A binder for this site on the phosphate regulon transcriptional regulatory protein PhoB, from Bacteroidota, must cover aliphatic and aromatic side chains interspersed with charged ones. Burying nonpolar surface is generally favorable, but burying an unpaired charge is costly. All structures and binding effects here are predictions from modelled interfaces, and none is measured.

Target sequence: MYEILLVEDDPSIANLLNLHLRAPDFRVTVCEEAAKAPERLRSMVFDLIILDILLPDGNGIEICRRIRAEKNWTPVLMLSALSDESDKVLALEIGADDYLTKPFGVGELMARVRALLRRRPVVEGQGQGLGEGGAMGVQAGTEGGSASGPATEAGQGPGIIEYRDLMIDRPKRKVTMRGQRLELTPKEFDLLCLLAEHPGKTFSRHELLEIIWGFAFQEYEHTVTSHINRLRIKIEPNLNKPEYILTTWGAGYRFAE

Starting design, a 63-residue helical minibinder: SNEEERIILMVAFFIVRQQVKKGKTLEQIEKRVKRFLRSEVPDKEEFDELLEIAMDYAKEKMQ

Modelled complex:
Amino acid sequence: MYEILLVEDDPSIANLLNLHLRAPDFRVTVCEEAAKAPERLRSMVFDLIILDILLPDGNGIEICRRIRAEKNWTPVLMLSALSDESDKVLALEIGADDYLTKPFGVGELMARVRALLRRRPVVEGQGQGLGEGGAMGVQAGTEGGSASGPATEAGQGPGIIEYRDLMIDRPKRKVTMRGQRLELTPKEFDLLCLLAEHPGKTFSRHELLEIIWGFAFQEYEHTVTSHINRLRIKIEPNLNKPEYILTTWGAGYRFAE
Amino acid sequence: SNEEERIILMVAFFIVRQQVKKGKTLEQIEKRVKRFLRSEVPDKEEFDELLEIAMDYAKEKMQ
């Protein structure tokens, strides 16, 4: 008998699953509220967890993230009402093992459920479909091949970028403006370095998102805009007349030459 | 980690989109995002930074 937790508020979906995932092979415990899922997970051991992404009091994304943070590797199937690519990617990145888009056929549901149950670890009798979080060794920015174009200020050493009152020490990850140390977040520093290494080159928000953050979904392009704004607050003498990080209207951002 | 911050921000943006679709106010969205970030981000400076980014995103989505 497989124990299945279903976190879903739609009774038509709960009834469908109870009809096809029933005794003697299955037992479905239905949880209609996101807030009650943690208690159910602590009180029982499940072989599969099925989470609706959208719940009236929460969401399946946060539930799944919490499950994985507690080192619970039980297989997770996410149910999604939309085919939004960014939501699917997010579900898998936070540790879901598979997803299923609503509306779905019974045949597709059963195939995915059985596939996930086959992947259960033999030692503990629970699914272990999660790899470790993506610990990718990424290099900061594009390397110096592009640096041969623009003229650099006098006094630049290896990995030093100077422009007017701004100095960037890439090896030490240090930035000064008029000799004063600026405190930048890692992403602000990486973004500044990328732009400053290619003076005059316009990068679109899409390109900057992909290079600095490792993904290129339009939904997340505001992250670039926020970081550009925070960078400008820290380095520009006058926010109404930027002198270092310039906007190329309709195309993106560039570092001044 | 930078990868962890990226995932946290993706979740925060998802929460914002969900709240906007529900017709929530900026104040309600801020409370909801803070609740998520408190559980994920112990460092106050990082918390404040991610909150600012998420709330700027919320303002854009509500226009």
């Amino acid at each position: 008998m497989y124990e299945i937790l279903l976190v879903e508020d739609d009774p038509s979906i709960a009834n469908l699953l109870n009809l096809h995932l029933r005794a003697p092979d299955f037992r479905v415990t239905v949880c209609e509220e996101a807030a009650k899922a943690p208690e159910r997970l602590r009180s029982m051991v499940f072989d599969l967890i099925i989470l609706d992404i959208l719940l009236p009091d929460g969401n399946g994304i946060e539930i799944c993230r919490r499950i994985r943070a507690e080192k619970n590797w039980t297989p997770v199937l996410m149910l999604s009402a939309l085919s939004d690519e960014s939501d699917k990617v997010l579900a898998l990145e936070i540790g879901a093992d598979d997803y299923l888009t609503k509306p779905f056929g019974v045949g597709e549901l059963m195939a995915r459920v059985r596939a996930l149950l086959r992947r259960r670890p033999v030692v503990e009798g629970q699914g272990q479909g999660l790899g470790e979080g993506g610990a990718m060794g990424v290099q900061a920015g594009t390397e110096g091949g592009s640096a041969s174009g623009p003229a650099t200020e006098a006094g630049q050493g290896p990995g030093i970028i100077e422009y007017r009152d701004l100095m960037i020490d890439r090896p030490k990850r240090k930035v000064t403006m008029r000799g004063q140390r600026l405190e930048l977040t890692p992403k602000e520093f990486d973004l500044l370095c990328l732009l400053a290494e290619h003076p005059g080159k316009t990068f679109s928000r899409h390109e900057l998102l992909e290079i600095i953050w490792g993904f290129a979904f339009q939904e997340y392009e505001h992250t670039v805009t926020s970081h550009i704004n925070r960078l400008r607050i820290k380095i520009e003498p006058n926010l109404n007349k930027p002198e270092y990080i310039l906007t190329t209207w309709g195309a993106g951002y560039r570092f001044a030459e | 980690s930078n990868e962890e911050e990226r995932i946290i921000l993706m979740v925060a943006f998802f929460i914002v989109r969900q709240q906007v679709k529900k017709g929530k106010t900026l104040e309600q969205i801020e409370k909801r995002v803070k609740r998520f970030l408190r559980s994920e981000v112990p460092d106050k400076e990082e918390f404040d930074e991610l909150l600012e980014i998420a709330m700027d995103y919320a303002k854009e989505k509500m226009q």

Each candidate is compared with the parent, the best design up to that point.

## Val11 to Ile

Changing Val11 to Ile in the binder's first helix raises predicted affinity. Valine touches the target's Ile61 and Leu90; isoleucine keeps both and also reaches Arg65 and Ile94. The extra carbon probably fills this largely nonpolar patch more completely. This candidate becomes the parent.

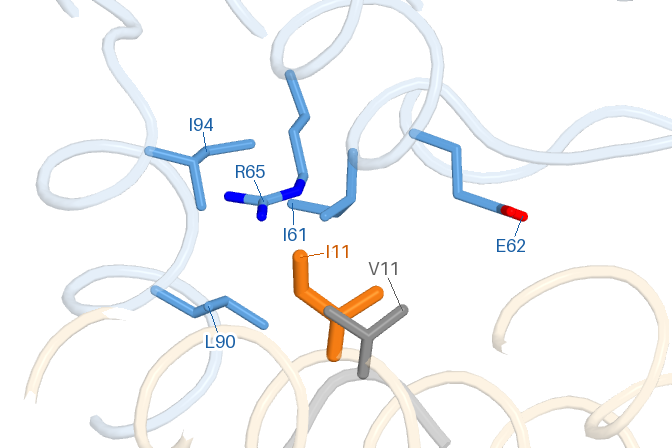
Val11 to Ile near target Ile61, Arg65, Leu90 and Ile94, with the old side chain gray, the new one orange and target residues blue. Dashes in these pictures mark polar contacts in a single prediction; the description keeps to bonds found in a majority of the models.

## Met10 to Lys

Replacing Met10 with Lys, also in helix 1, seems to do little to predicted binding. Methionine lies against target Leu90 and Phe217. Lysine keeps Leu90, trades Phe217 for Tyr220 and forms a salt bridge with Glu93. That pairing may only offset the cost of placing a charge among nonpolar groups. The parent is retained.

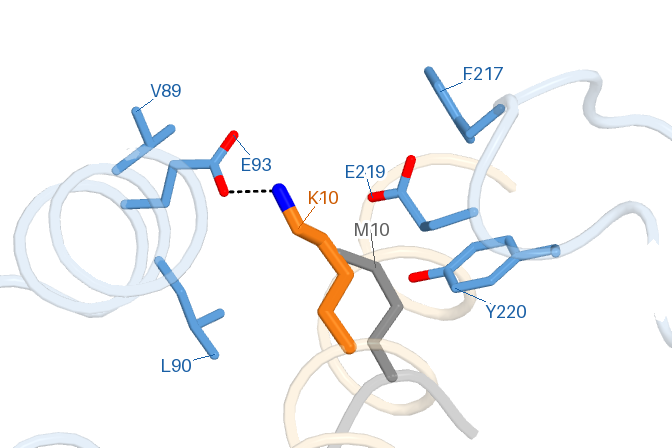
Met10 to Lys near target Leu90, Glu93, Phe217 and Tyr220.

## Glu4 to Leu and Ile15 to Val

If Glu4 to Leu and Ile15 to Val are tested together, the candidate should come out behind the parent. In helix 1, Leu4 merely grazes target Arg65, with which glutamate forms a salt bridge. Position 15 only brushes target Asn59 and Glu62 with either residue. The lost charge pair is a plausible cause, but neither substitution is isolated, and both are dropped.

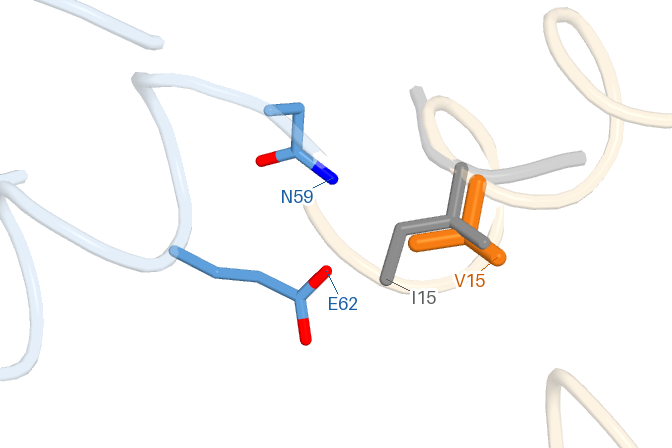
Ile15 to Val near target Asn59 and Glu62.

## Tyr57 to His

Introducing His for Tyr57 in helix 3 is expected to leave binding intact. Tyrosine rests on target Tyr220, whereas histidine contacts and hydrogen-bonds to His222. The exchange appears even, and the parent stands.

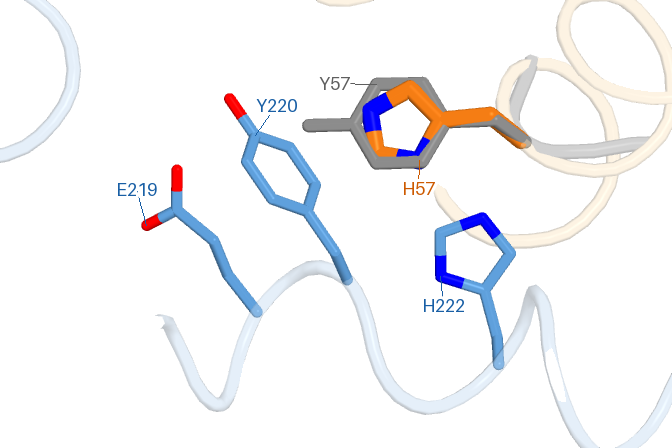
Tyr57 to His near target Glu219, Tyr220 and His222.

## Arg32 to Leu

With Arg32 changed to Leu in helix 2, the candidate is predicted to bind more poorly than the parent. Arginine forms a salt bridge with target Glu62, while the shorter, uncharged leucine finds no lasting partner. Arginine stays.

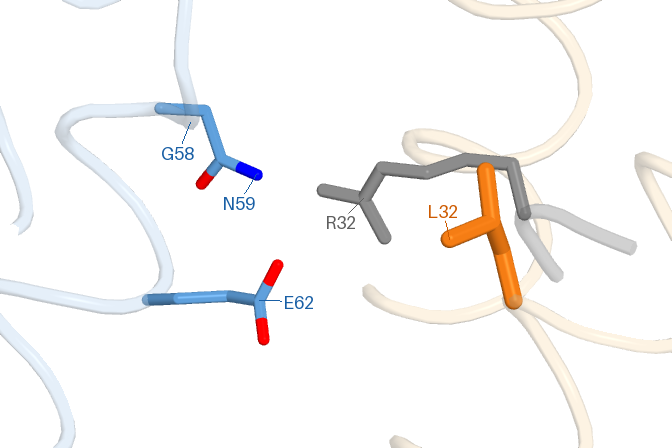
Arg32 to Leu near target Gly58, Asn59 and Glu62.

## Arg32 to Tyr

When Arg32 becomes Tyr, modelled affinity falls. Despite its size and hydroxyl group, tyrosine also loses target Glu62 and makes no stable contact. Both replacements suggest that positive charge matters here, and the parent is unchanged.

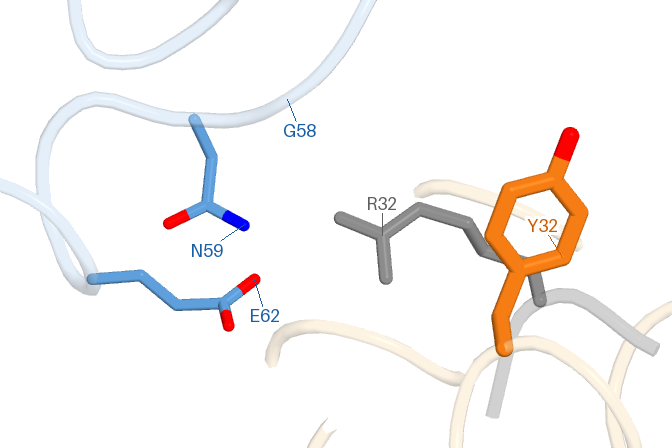
Arg32 to Tyr near target Gly58, Asn59 and Glu62.

## Glu60 to Phe

Changing Glu60 to Phe in helix 3 seems to help predicted binding. Phenylalanine gives up glutamate's hydrogen bond to target His222 but still lies against it, and an aromatic face may suit the imidazole ring better. Elsewhere, binder Met10 and Phe13 gain contact with target Phe215. This candidate is the new parent.

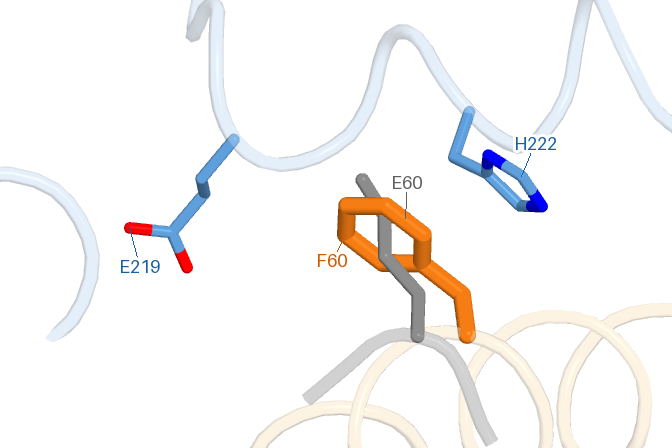
Glu60 to Phe near target Glu219 and His222.

## Asp56 to Leu

A candidate carrying Asp56 to Leu should come out far behind the parent in the models. From helix 3, aspartate touches target Ser226 and pairs with Arg230; leucine holds no steady contact. Binder Glu49 also loses target Thr185, so the salt bridge may help seat this helix. Aspartate is kept.

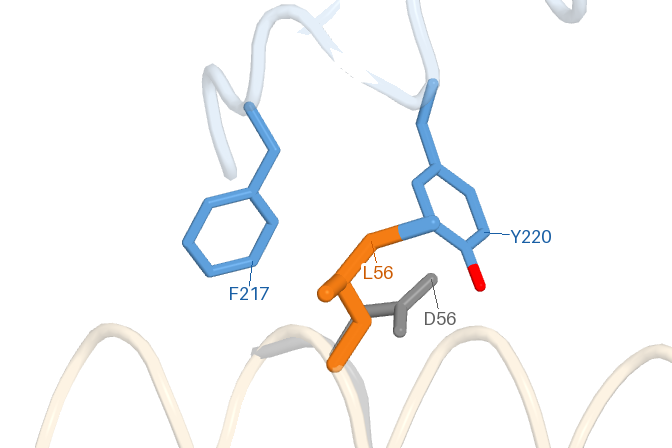
Asp56 to Leu near target Phe217 and Tyr220, with the old binder superimposed on the new pose.

## Phe14 to Ser and Glu49 to Asp

Introducing Phe14 to Ser with Glu49 to Asp is predicted to lower binding sharply. In helix 1, Phe14 sits among target Ile53, Asn59, Ile61, Asp87 and Leu90. Serine hydrogen-bonds to Asn59 and Asp87 but gives up the nonpolar packing. In helix 3, Glu49 lies along target Thr185, Pro186 and Lys187 and hydrogen-bonds to the Lys187 backbone; the shorter aspartate only skims Thr185 and His227. Either loss could dominate, and neither substitution is adopted.

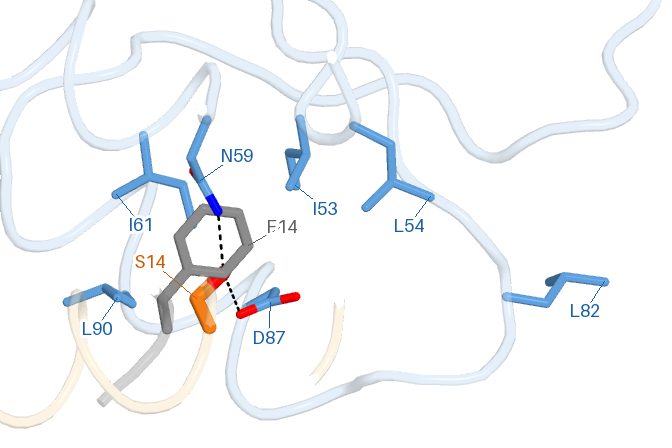
Phe14 to Ser near target Ile53, Asn59, Ile61, Asp87 and Leu90.

## Phe60 to Tyr

With Phe60 changed to Tyr, predicted binding is on par with the parent's. Both rings rest on target His222, and the hydroxyl adds no hydrogen bond to the target, consistent with the ring being what counts. Phenylalanine remains.

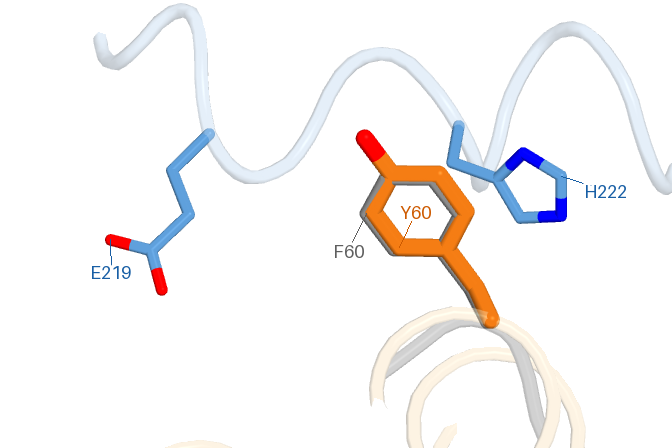
Phe60 to Tyr near target Glu219 and His222.

## Glu3 to Tyr and Phe60 to Glu

When Glu3 becomes Tyr and Phe60 reverts to Glu, computed affinity falls. Early in helix 1, tyrosine removes a like-charge approach to target Glu93 but scarcely touches it, and loses Ala140 and Gly141. Glu60 regains its hydrogen bond to target His222. Undoing the earlier gain at position 60 could explain the decline, although the effect of Tyr3 cannot be separated. The parent is retained.

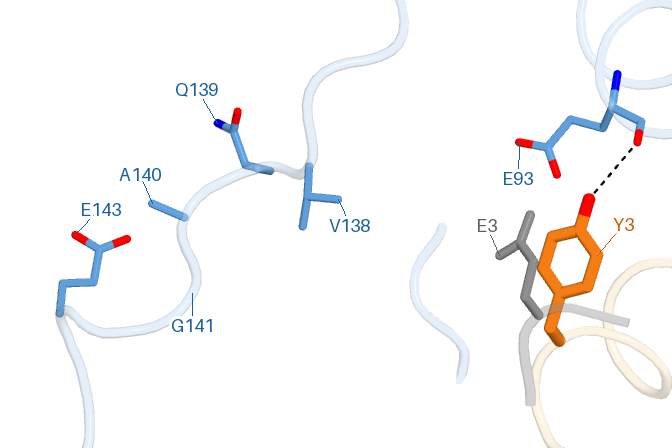
Glu3 to Tyr near target Glu93, Ala140 and Gly141.

## Glu49 to Lys

Changing Glu49 to Lys appears to hurt modelled binding severely. Lysine keeps none of glutamate's contacts with target Thr185, Pro186 and Lys187, and the binder shifts on the target. It cannot accept the backbone hydrogen bond and may be repelled by Lys187. Glutamate stays.

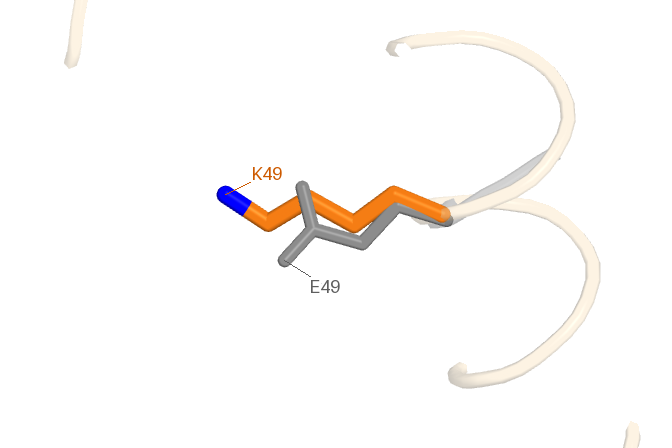
Glu49 to Lys, with the old binder superimposed on the new pose and no target residue near enough to draw.

## Arg17 to Lys

If Arg17 in helix 1 is changed to Lys, the candidate should bind better than the parent. Arginine pairs with target Asp87 and Glu219 and hydrogen-bonds to Tyr220. Lysine loses that hydrogen bond but keeps the salt bridges and adds Asp84. Its compact ammonium group may fit this acidic cluster better. This candidate becomes the parent.

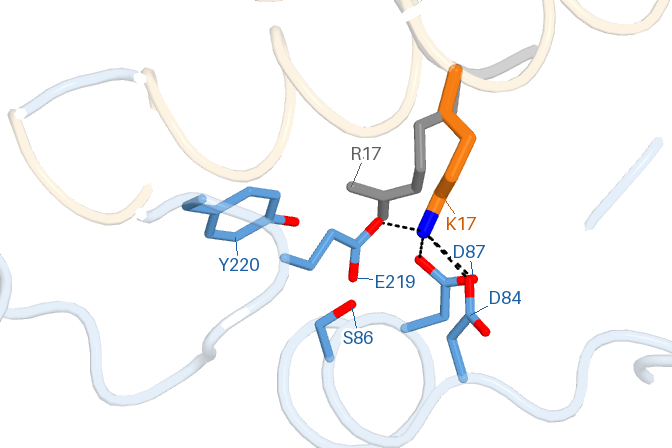
Arg17 to Lys near target Asp84, Asp87, Glu219 and Tyr220.

## Met10 to Leu and Tyr57 to Leu

Introducing Met10 to Leu with Tyr57 to Leu is expected to raise binding. In this parent, methionine touches target Leu90 and Phe215; leucine extends that contact to Phe217 and Tyr220. Leu57 stays against Tyr220 but lacks tyrosine's hydrogen bond to target Glu219. Binder Lys17 also gains a hydrogen bond to Tyr220. Closer packing around the aromatic loop may be responsible, though neither substitution can be credited alone. Both are carried forward.

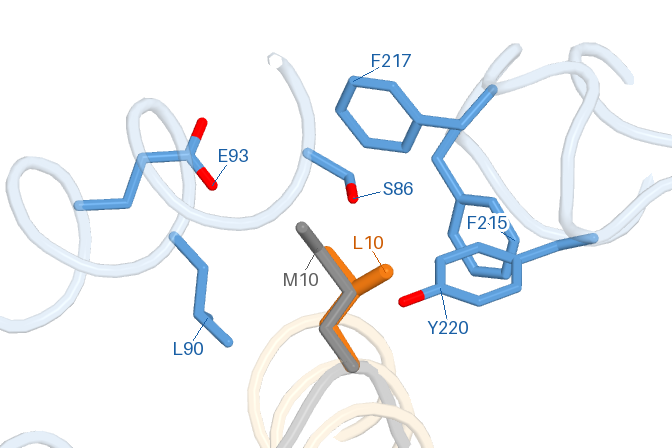
Met10 to Leu near target Leu90, Phe215, Phe217 and Tyr220.

## Glu5 to Asp

With Glu5 shortened to Asp in helix 1, the candidate is predicted to bind about as well as the parent. Aspartate loses the salt bridge to target Lys187, which suggests that this pair contributes little. The parent is retained.

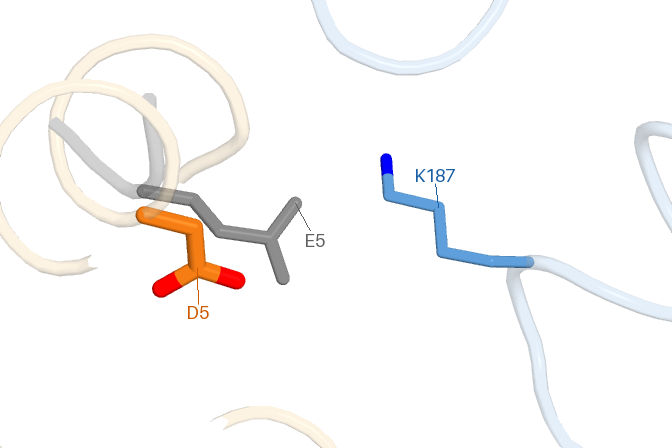
Glu5 to Asp near target Lys187.

## The final design

The best design combines Met10 to Leu, Val11 to Ile, Arg17 to Lys, Tyr57 to Leu and Glu60 to Phe. It is predicted to bind far better than the starting design, through a confidently modelled interface.

Final sequence: SNEEERIILLIAFFIVKQQVKKGKTLEQIEKRVKRFLRSEVPDKEEFDELLEIAMDLAKFKMQ

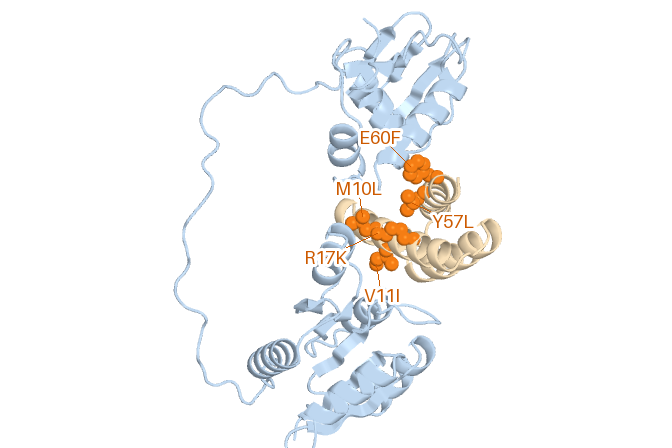
The final complex, with the target pale blue, the binder pale orange and side chains that differ from the start as orange spheres.

## What the predictions favor

On binder helix 1, the predictions favor nonpolar side chains: Ile11 against target Ile61, Leu90 and Ile94, and, on evidence from paired substitutions only, Leu10 against the aromatic loop and Phe14 beside Ile53 and Ile61. On helix 3, they favor an aromatic ring at position 60 against target His222, while position 57 accommodates several side chains.

Around this packing, they favor complementary charges: binder Lys17 at target Asp84, Asp87 and Glu219, Arg32 at Glu62, Asp56 at Arg230, Glu49 at the Lys187 backbone, and possibly Glu4 at Arg65. The changes to avoid are uncharged replacements at positions 32 and 56, charge reversal at 49, and the joint shortening of 14 and 49.